# Replacements in a nanobody against a DUF190 domain-containing protein

The target, a DUF190 domain-containing protein: MSTTNHDAESADATEPLLTTRSKKVRFYIPIEKDGAKEIVETVITRLARHFGGATRLPAKGAYVMNDGELVLEEVAVVDCFGVDGGLDELSQIACEIKAGLDEESVAFEITDVATAFA

The starting nanobody, numbered sequentially along its chain: QVQLVETGGGLVQPGGSLRLSCTASGFKLKYYIMYWVRQAPGKGLEWLSEIGFAKGFASYADSVKGRFTISRDNAKNTLYLQMNSLQPDDTAVYFCAKDGVSSSSDLDLFGYWGQGTQVTVSS

Backbone model:
Amino acid sequence: MSTTNHDAESADATEPLLTTRSKKVRFYIPIEKDGAKEIVETVITRLARHFGGATRLPAKGAYVMNDGELVLEEVAVVDCFGVDGGLDELSQIACEIKAGLDEESVAFEITDVATAFA
Amino acid sequence: QVQLVETGGGLVQPGGSLRLSCTASGFKLKYYIMYWVRQAPGKGLEWLSEIGFAKGFASYADSVKGRFTISRDNAKNTLYLQMNSLQPDDTAVYFCAKDGVSSSSDLDLFGYWGQGTQVTVSS
């Protein structure tokens, strides 16, 4: 006589999810110009020292220029968690990327995230 | 291949001025955060100043703010520290450092650094 196993315990979380609400920055750094790879290295190092860590991902961007031409370019995406209260540091980094790459602008975004570490 | 060579140290009277130079080879200064630190006799390292990459935003320790000025000349690949109103407690070996990762000391946060130049302030 075997018992039917329909009463599998409803799956509730076996441990609490450890979360922290925080801000994340993401920089989009074009990497085809001279010095860009060195600047990405410096940005990663500065973010890691100031905020505790940074991650780089390879990416490609696609953009339509003012004249209608489609341009594809190599981009480094640099993420950093826990940037709450760091707007002055992030603004300085953005200005230095812009100046170092002679770019009209540097794209970055700051988002609210729930962060979990296990 | 990365080298930093500090020069310009010496003996100076209290209230005097010195300009330190740090000549870099093997990399372009303008792409990295650069630092000045010092070590007084019998003490640990003291961070003094940093200058950001490209734009060169500068910051200073409170102990030197208003007296010391960090700068660089990208064409000469040289970092400077202008030191004014020197006092006996400014006596130390002064080092420049390049931002980066190195392997395993209190200096790992700076990556690479030079051999230092002695500054002695006494009457």

All structures and binding effects here come from computation, not measurement.

## I33Y+G52A+D99Y

The I33Y+G52A+D99Y candidate's affinity is estimated to be far higher than the starting design's. In CDR1, Tyr33 keeps isoleucine's contacts with target Thr42 and Arg46, reaches Val43, and adds a hydrogen bond to Glu96 and a backbone hydrogen bond to Thr42, while binder Tyr31 loses its own bond to Thr42. In CDR2, Ala52 rests against target Glu96, which glycine only grazes. In CDR3, Tyr99 trades a salt bridge with target Arg49 for packing.

Larger side chains probably fill the interface better, though no single replacement can take the credit. This candidate becomes the template, the design on which further replacements are made.

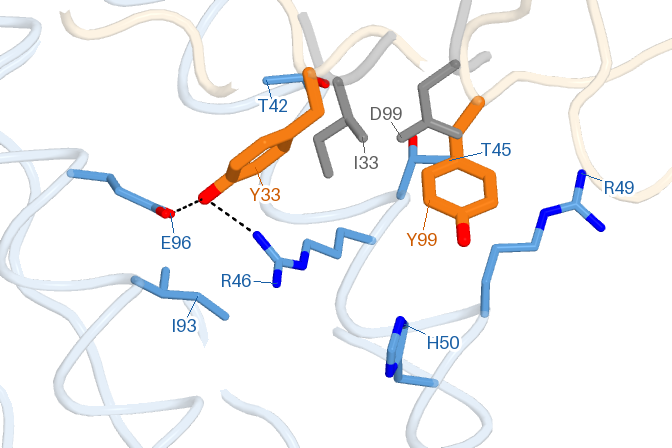
I33Y and D99Y near target Thr42, Arg46, Arg49 and Glu96, with old side chains gray, new ones orange and target residues blue. Only one of the repeated predictions is pictured each time, with dashes for its possible hydrogen bonds; the text follows the consensus of the predictions, so the two can differ.

## Y33G+D108W+L109W

For Y33G+D108W+L109W, the computed verdict is strongly destabilizing for binding. The candidate cannot be placed reliably on the target. Glycine removes the ring lying against target Thr42, Val43 and Arg46, a plausible cause, but the bulky tryptophans, at positions without lasting contact in the template, may also interfere. The template stays.

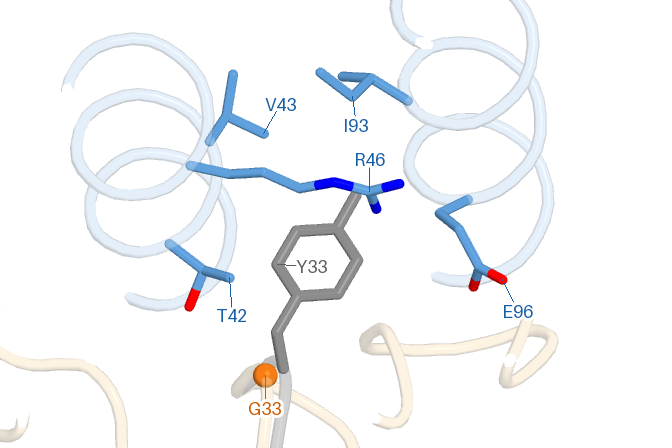
Y33G beside target Thr42, Val43, Arg46 and Glu96.

## K55L

Versus the template, K55L is predicted to bind better. Lys55 in CDR2 has no consistent partner, whereas leucine settles against target Cys95, Glu96 and Ala99, with a backbone hydrogen bond to Glu96. A compact hydrophobic side chain seems to suit this helical patch, even though binder Tyr33 loses contact with target Val43. K55L is carried forward.

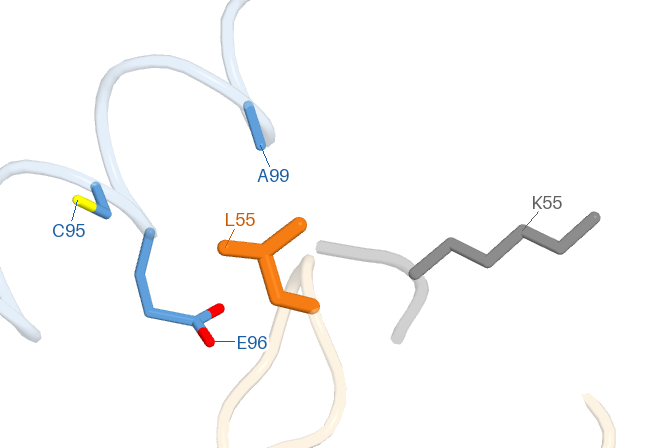
K55L beside target Cys95, Glu96 and Ala99.

## Y33H

With Y33H, modelled binding gets much worse. The template's Tyr33 lies against target Thr42 and Arg46, but with histidine no dependable complex emerges. This lone replacement suggests that a smaller, more polar ring cannot supply tyrosine's packing. Tyr33 stays.

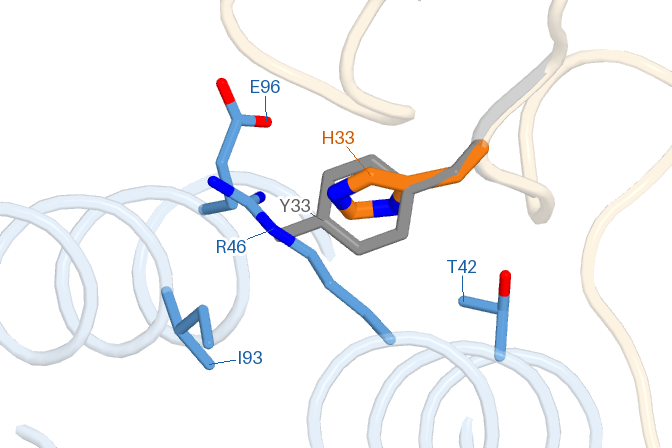
Y33H near target Thr42, Arg46, Ile93 and Glu96.

## Y99F+V101L+S102G

For Y99F+V101L+S102G, the prediction is essentially unchanged binding. In CDR3, Phe99 retains contact with target Arg49 and adds Thr45, so the tyrosine hydroxyl appears dispensable here. Where Val101 only brushes target Glu41, leucine makes a backbone hydrogen bond to it and contacts both it and Ile44. Binder position 102 remains unengaged. The added contacts bring no evident gain, and the template stands.

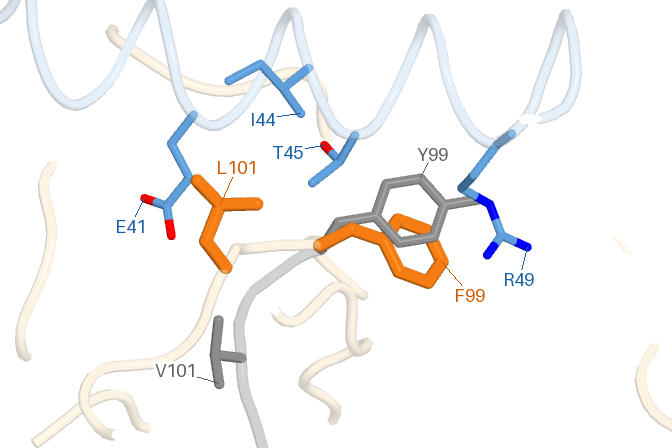
Y99F and V101L with target Glu41, Ile44, Thr45 and Arg49.

## Y33K+Y35W+F53Y

If Y33K+Y35W+F53Y is applied, binding is expected to fall sharply. No trustworthy arrangement is found, so only the old contacts offer clues. Lys33 would put a positive charge near target Arg46, and Trp35 adds bulk where tyrosine skims that same arginine. Tyr53 brings a hydroxyl toward a largely nonpolar patch including target Ile39, Val43 and Ile97. Any of these could hurt, and none is kept.

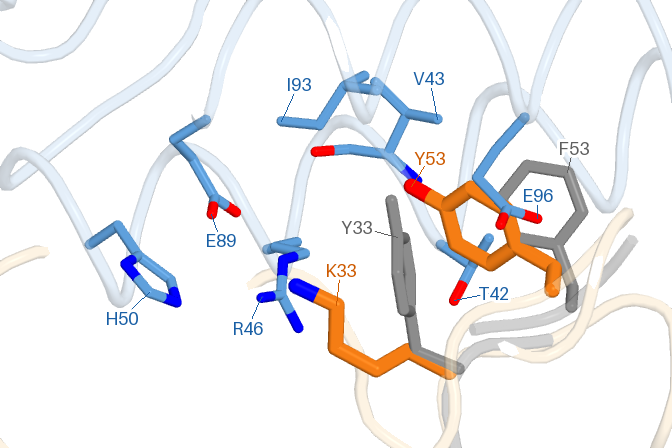
F53Y and Y33K, laid onto the template's pose, near target Thr42, Val43, Arg46 and Glu96.

## A54I+L55F+G100Y

The A54I+L55F+G100Y candidate's estimated affinity is far below the template's. Ile54 and Phe55 preserve their predecessors' contacts around target Glu96 and Ala99, and Ile54 also reaches target Gly100. Binder Tyr100 merely shifts a faint contact from target Glu41 to Thr45.

Elsewhere, binder Trp47 gains contact with target Arg49, but binder Phe53 loses target Val43 and Ile97. Extra bulk in CDR2 may be lifting that ring from its seat. The template is retained.

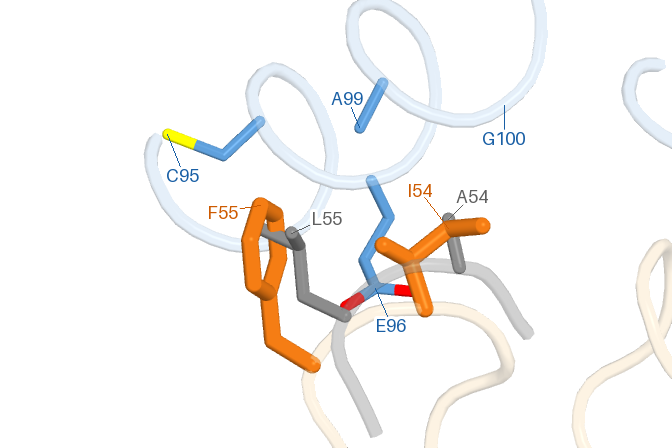
L55F and A54I beside target Cys95, Glu96, Ala99 and Gly100.

## L29F+Y35L+V101L

The computed verdict on L29F+Y35L+V101L is stabilizing for binding. Leu101 turns a glancing contact with target Glu41 into packing and a backbone hydrogen bond. Neither Phe29 nor Leu35 engages the target, yet binder Lys28 gains salt bridges to target Asp34 and Glu38, perhaps because CDR1 shifts. Binder Phe53 and Ala54 lose packing against target Val43 and Glu96, respectively.

Since V101L also appears in an earlier neutral candidate, the CDR1 changes may matter, although nothing isolates them. All three replacements enter the template.

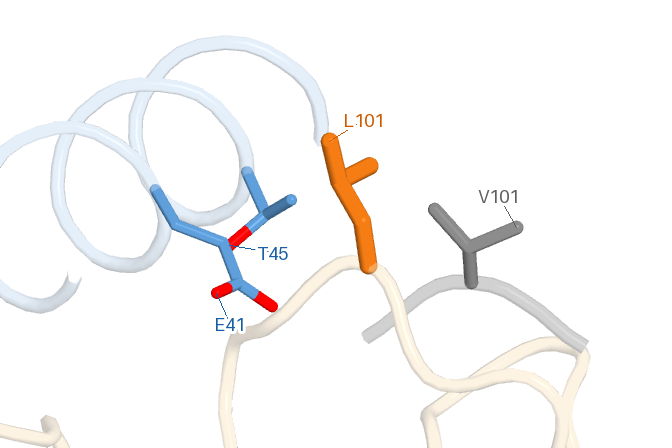
V101L beside target Glu41 and Thr45.

## Y32H+A52G+L101I

Compared with the template, Y32H+A52G+L101I is predicted to bind about equally well. His32 keeps target Glu38 but gives up tyrosine's contacts with Glu41 and Thr42. Gly52 and Ile101 loosen their hold on target Glu96 and Glu41, respectively, and binder Lys98 loses its salt bridge to Glu41. Binder Phe57 gains a backbone hydrogen bond to target Glu96, which hardly explains why these losses cost so little. The template stays.

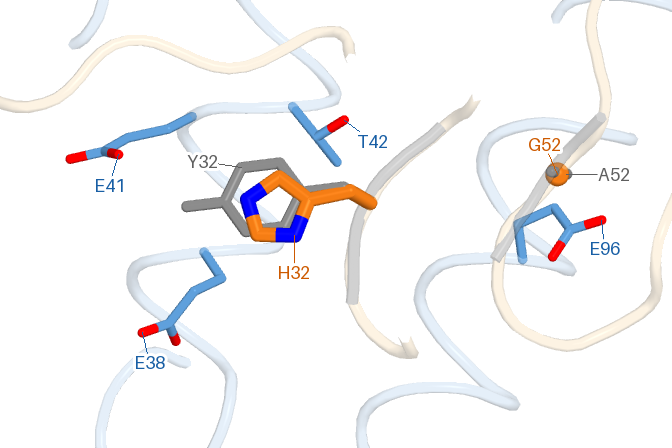
Y32H and A52G with target Glu38, Glu41, Thr42 and Glu96.

## G56K+K98N+F110E

When it comes to G56K+K98N+F110E, modelled binding stays about where it is. Lys56 in CDR2 gains a backbone hydrogen bond to target Glu96. In CDR3, Asn98 forfeits the salt bridge to target Glu41, and Glu110 drops a marginal contact with Arg49. Binder Phe53 also loses target Ile97. Gain and losses may cancel, and the replacements are not adopted.

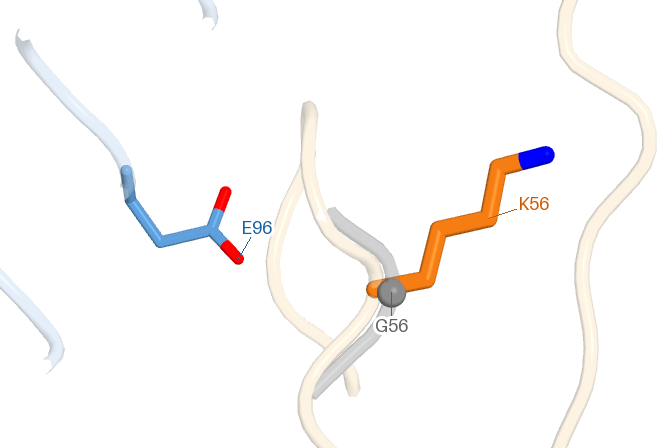
G56K beside target Glu96.

## Y32Q+F53H+G100Q

For Y32Q+F53H+G100Q, the prediction is greatly weakened binding. His53 hydrogen-bonds to the backbone of target Glu96 but loses phenylalanine's contacts with target Thr42, Ile97 and Gly100. Gln32 only grazes the helix that tyrosine grips, and binder Gln100 finds no partner.

Binder Tyr33 and Glu50 also lose hydrogen bonds, although Tyr99 gains one to target Arg49. New polar bonds apparently cannot make up for lost aromatic packing. The candidate is set aside.

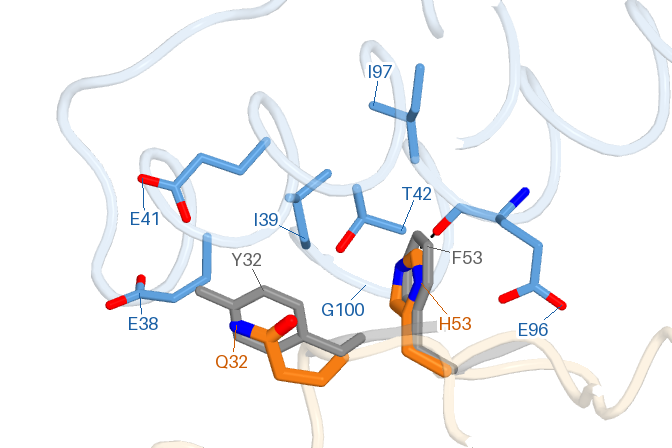
F53H and Y32Q among target Glu38, Ile39, Glu41, Thr42, Glu96 and Ile97.

## Y31I+L55F+G100A

Applying Y31I+L55F+G100A is expected to reduce binding steeply, and the bound arrangement is too uncertain to interpret. Ile31 removes a CDR1 ring that covers target Gly35, Glu38 and Ile39. As in an earlier weakened candidate, L55F accompanies the loss of binder Gly100, so crowding or reduced loop flexibility could also contribute. The template is unchanged.

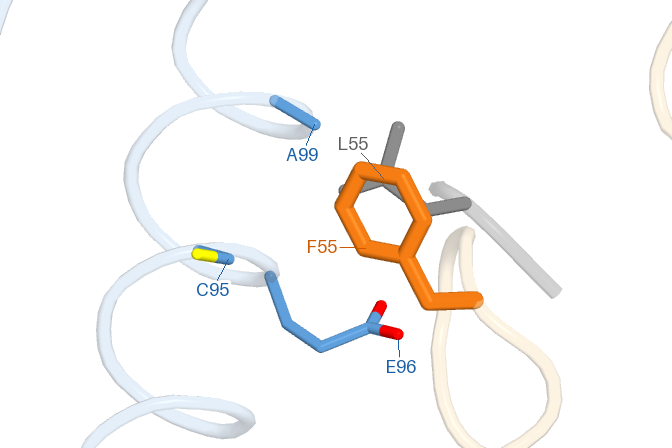
L55F beside target Cys95, Glu96 and Ala99.

## A52G+A54I+Y99D

The affinity of A52G+A54I+Y99D is estimated to be far lower than the template's. Tyr99 by now lies along target Thr45, Arg46 and Arg49, with hydrogen bonds to Thr42 and His50. Aspartate forms salt bridges with both arginines but retains packing only against Arg49. Gly52 again loosens from target Glu96, and Ile54 again reaches target Gly100.

Binder Tyr32 and Tyr33 lose some of their hold on target Thr42, while Tyr31 regains its bond there. Charge pairing seems a poor substitute for the ring, though Ile54 may share the blame. Nothing is carried forward.

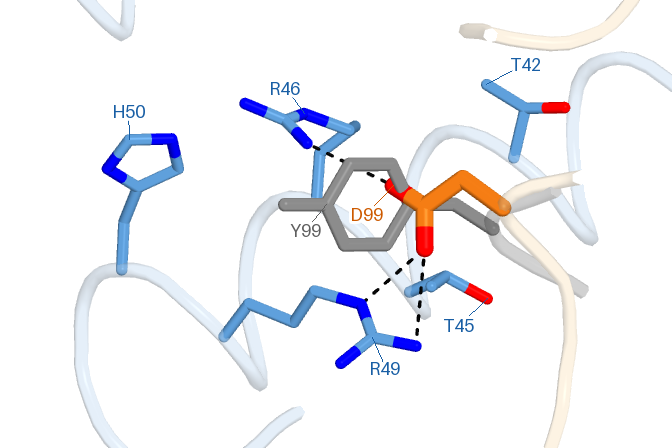
Y99D near target Thr42, Thr45, Arg46, Arg49 and His50.

## F57Y+L109N+F110L

For F57Y+L109N+F110L, the computed verdict is roughly neutral. Tyr57 in CDR2 keeps its ring against target Gln92 and adds a hydrogen bond to it. Asn109 loses leucine's backbone hydrogen bond to target Arg49, which binder position 110 still only skims. One bond may offset the other, and the template stands.

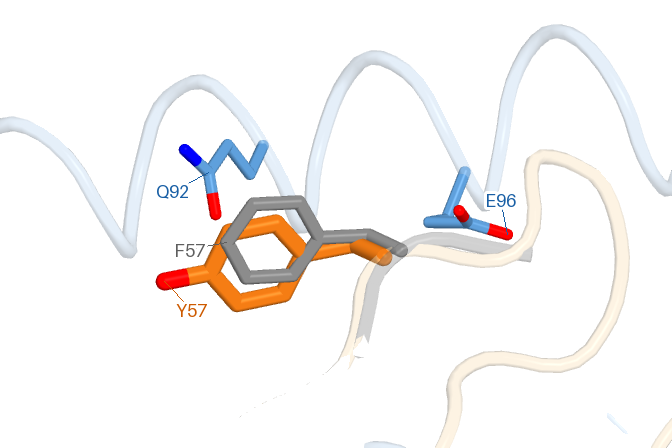
F57Y near target Gln92 and Glu96.

## L101D

Versus the template, L101D is predicted to bind about as well. Aspartate preserves the backbone hydrogen bond to target Glu41 but replaces packing with a nearby like charge, and binder Lys98 loses its salt bridge. The contacts do not explain this tolerance, though a backbone bond can survive many side-chain changes. Leu101 stays.

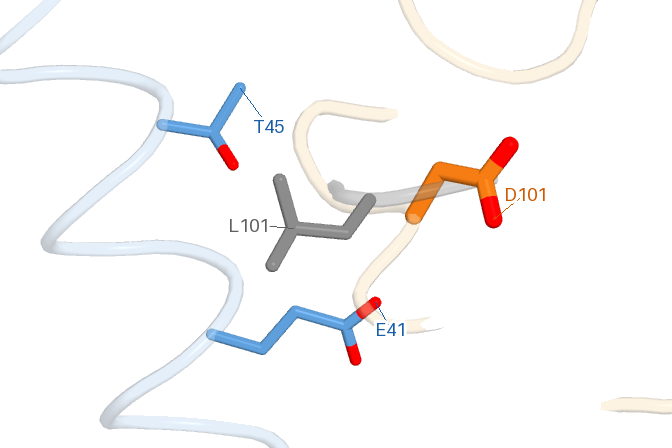
L101D beside target Glu41 and Thr45.

## The final design and what the target favors

The best design carries L29F+I33Y+Y35L+G52A+K55L+D99Y+V101L and is predicted to bind far better than the starting nanobody, with a confidently modelled interface.

Its sequence: QVQLVETGGGLVQPGGSLRLSCTASGFKFKYYYMLWVRQAPGKGLEWLSEIAFALGFASYADSVKGRFTISRDNAKNTLYLQMNSLQPDDTAVYFCAKYGLSSSSDLDLFGYWGQGTQVTVSS

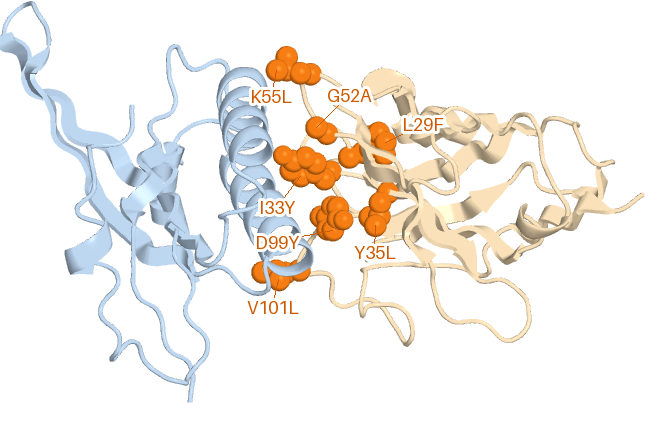
The final complex, with the target pale blue, the binder pale orange and side chains that differ from the start as orange spheres.

The predictions favor aromatic rings laid against the target's helices. Binder Tyr33, over target Thr42, Val43 and Arg46, has the clearest support. Combined replacements also point to Phe53 against target Ile39 and Ile97, to tyrosine or phenylalanine at binder position 99 beside target Arg49, and less certainly to Tyr31 near target Glu38. Leucine is favored over lysine at binder position 55, facing target Cys95 and Ala99.

Around this core, binder Lys28 pairs with target Asp34 and Glu38, and binder Glu50 with target Arg46, though neither is tested directly. Binder position 101 tolerates varied chemistry, and the Lys98 salt bridge appears dispensable.

The predictions argue against shrinking Tyr33. Evidence from combinations also cautions against more polar rings at position 53, aspartate at 99, extra bulk at 54 and 55, and replacing the binder's Gly100.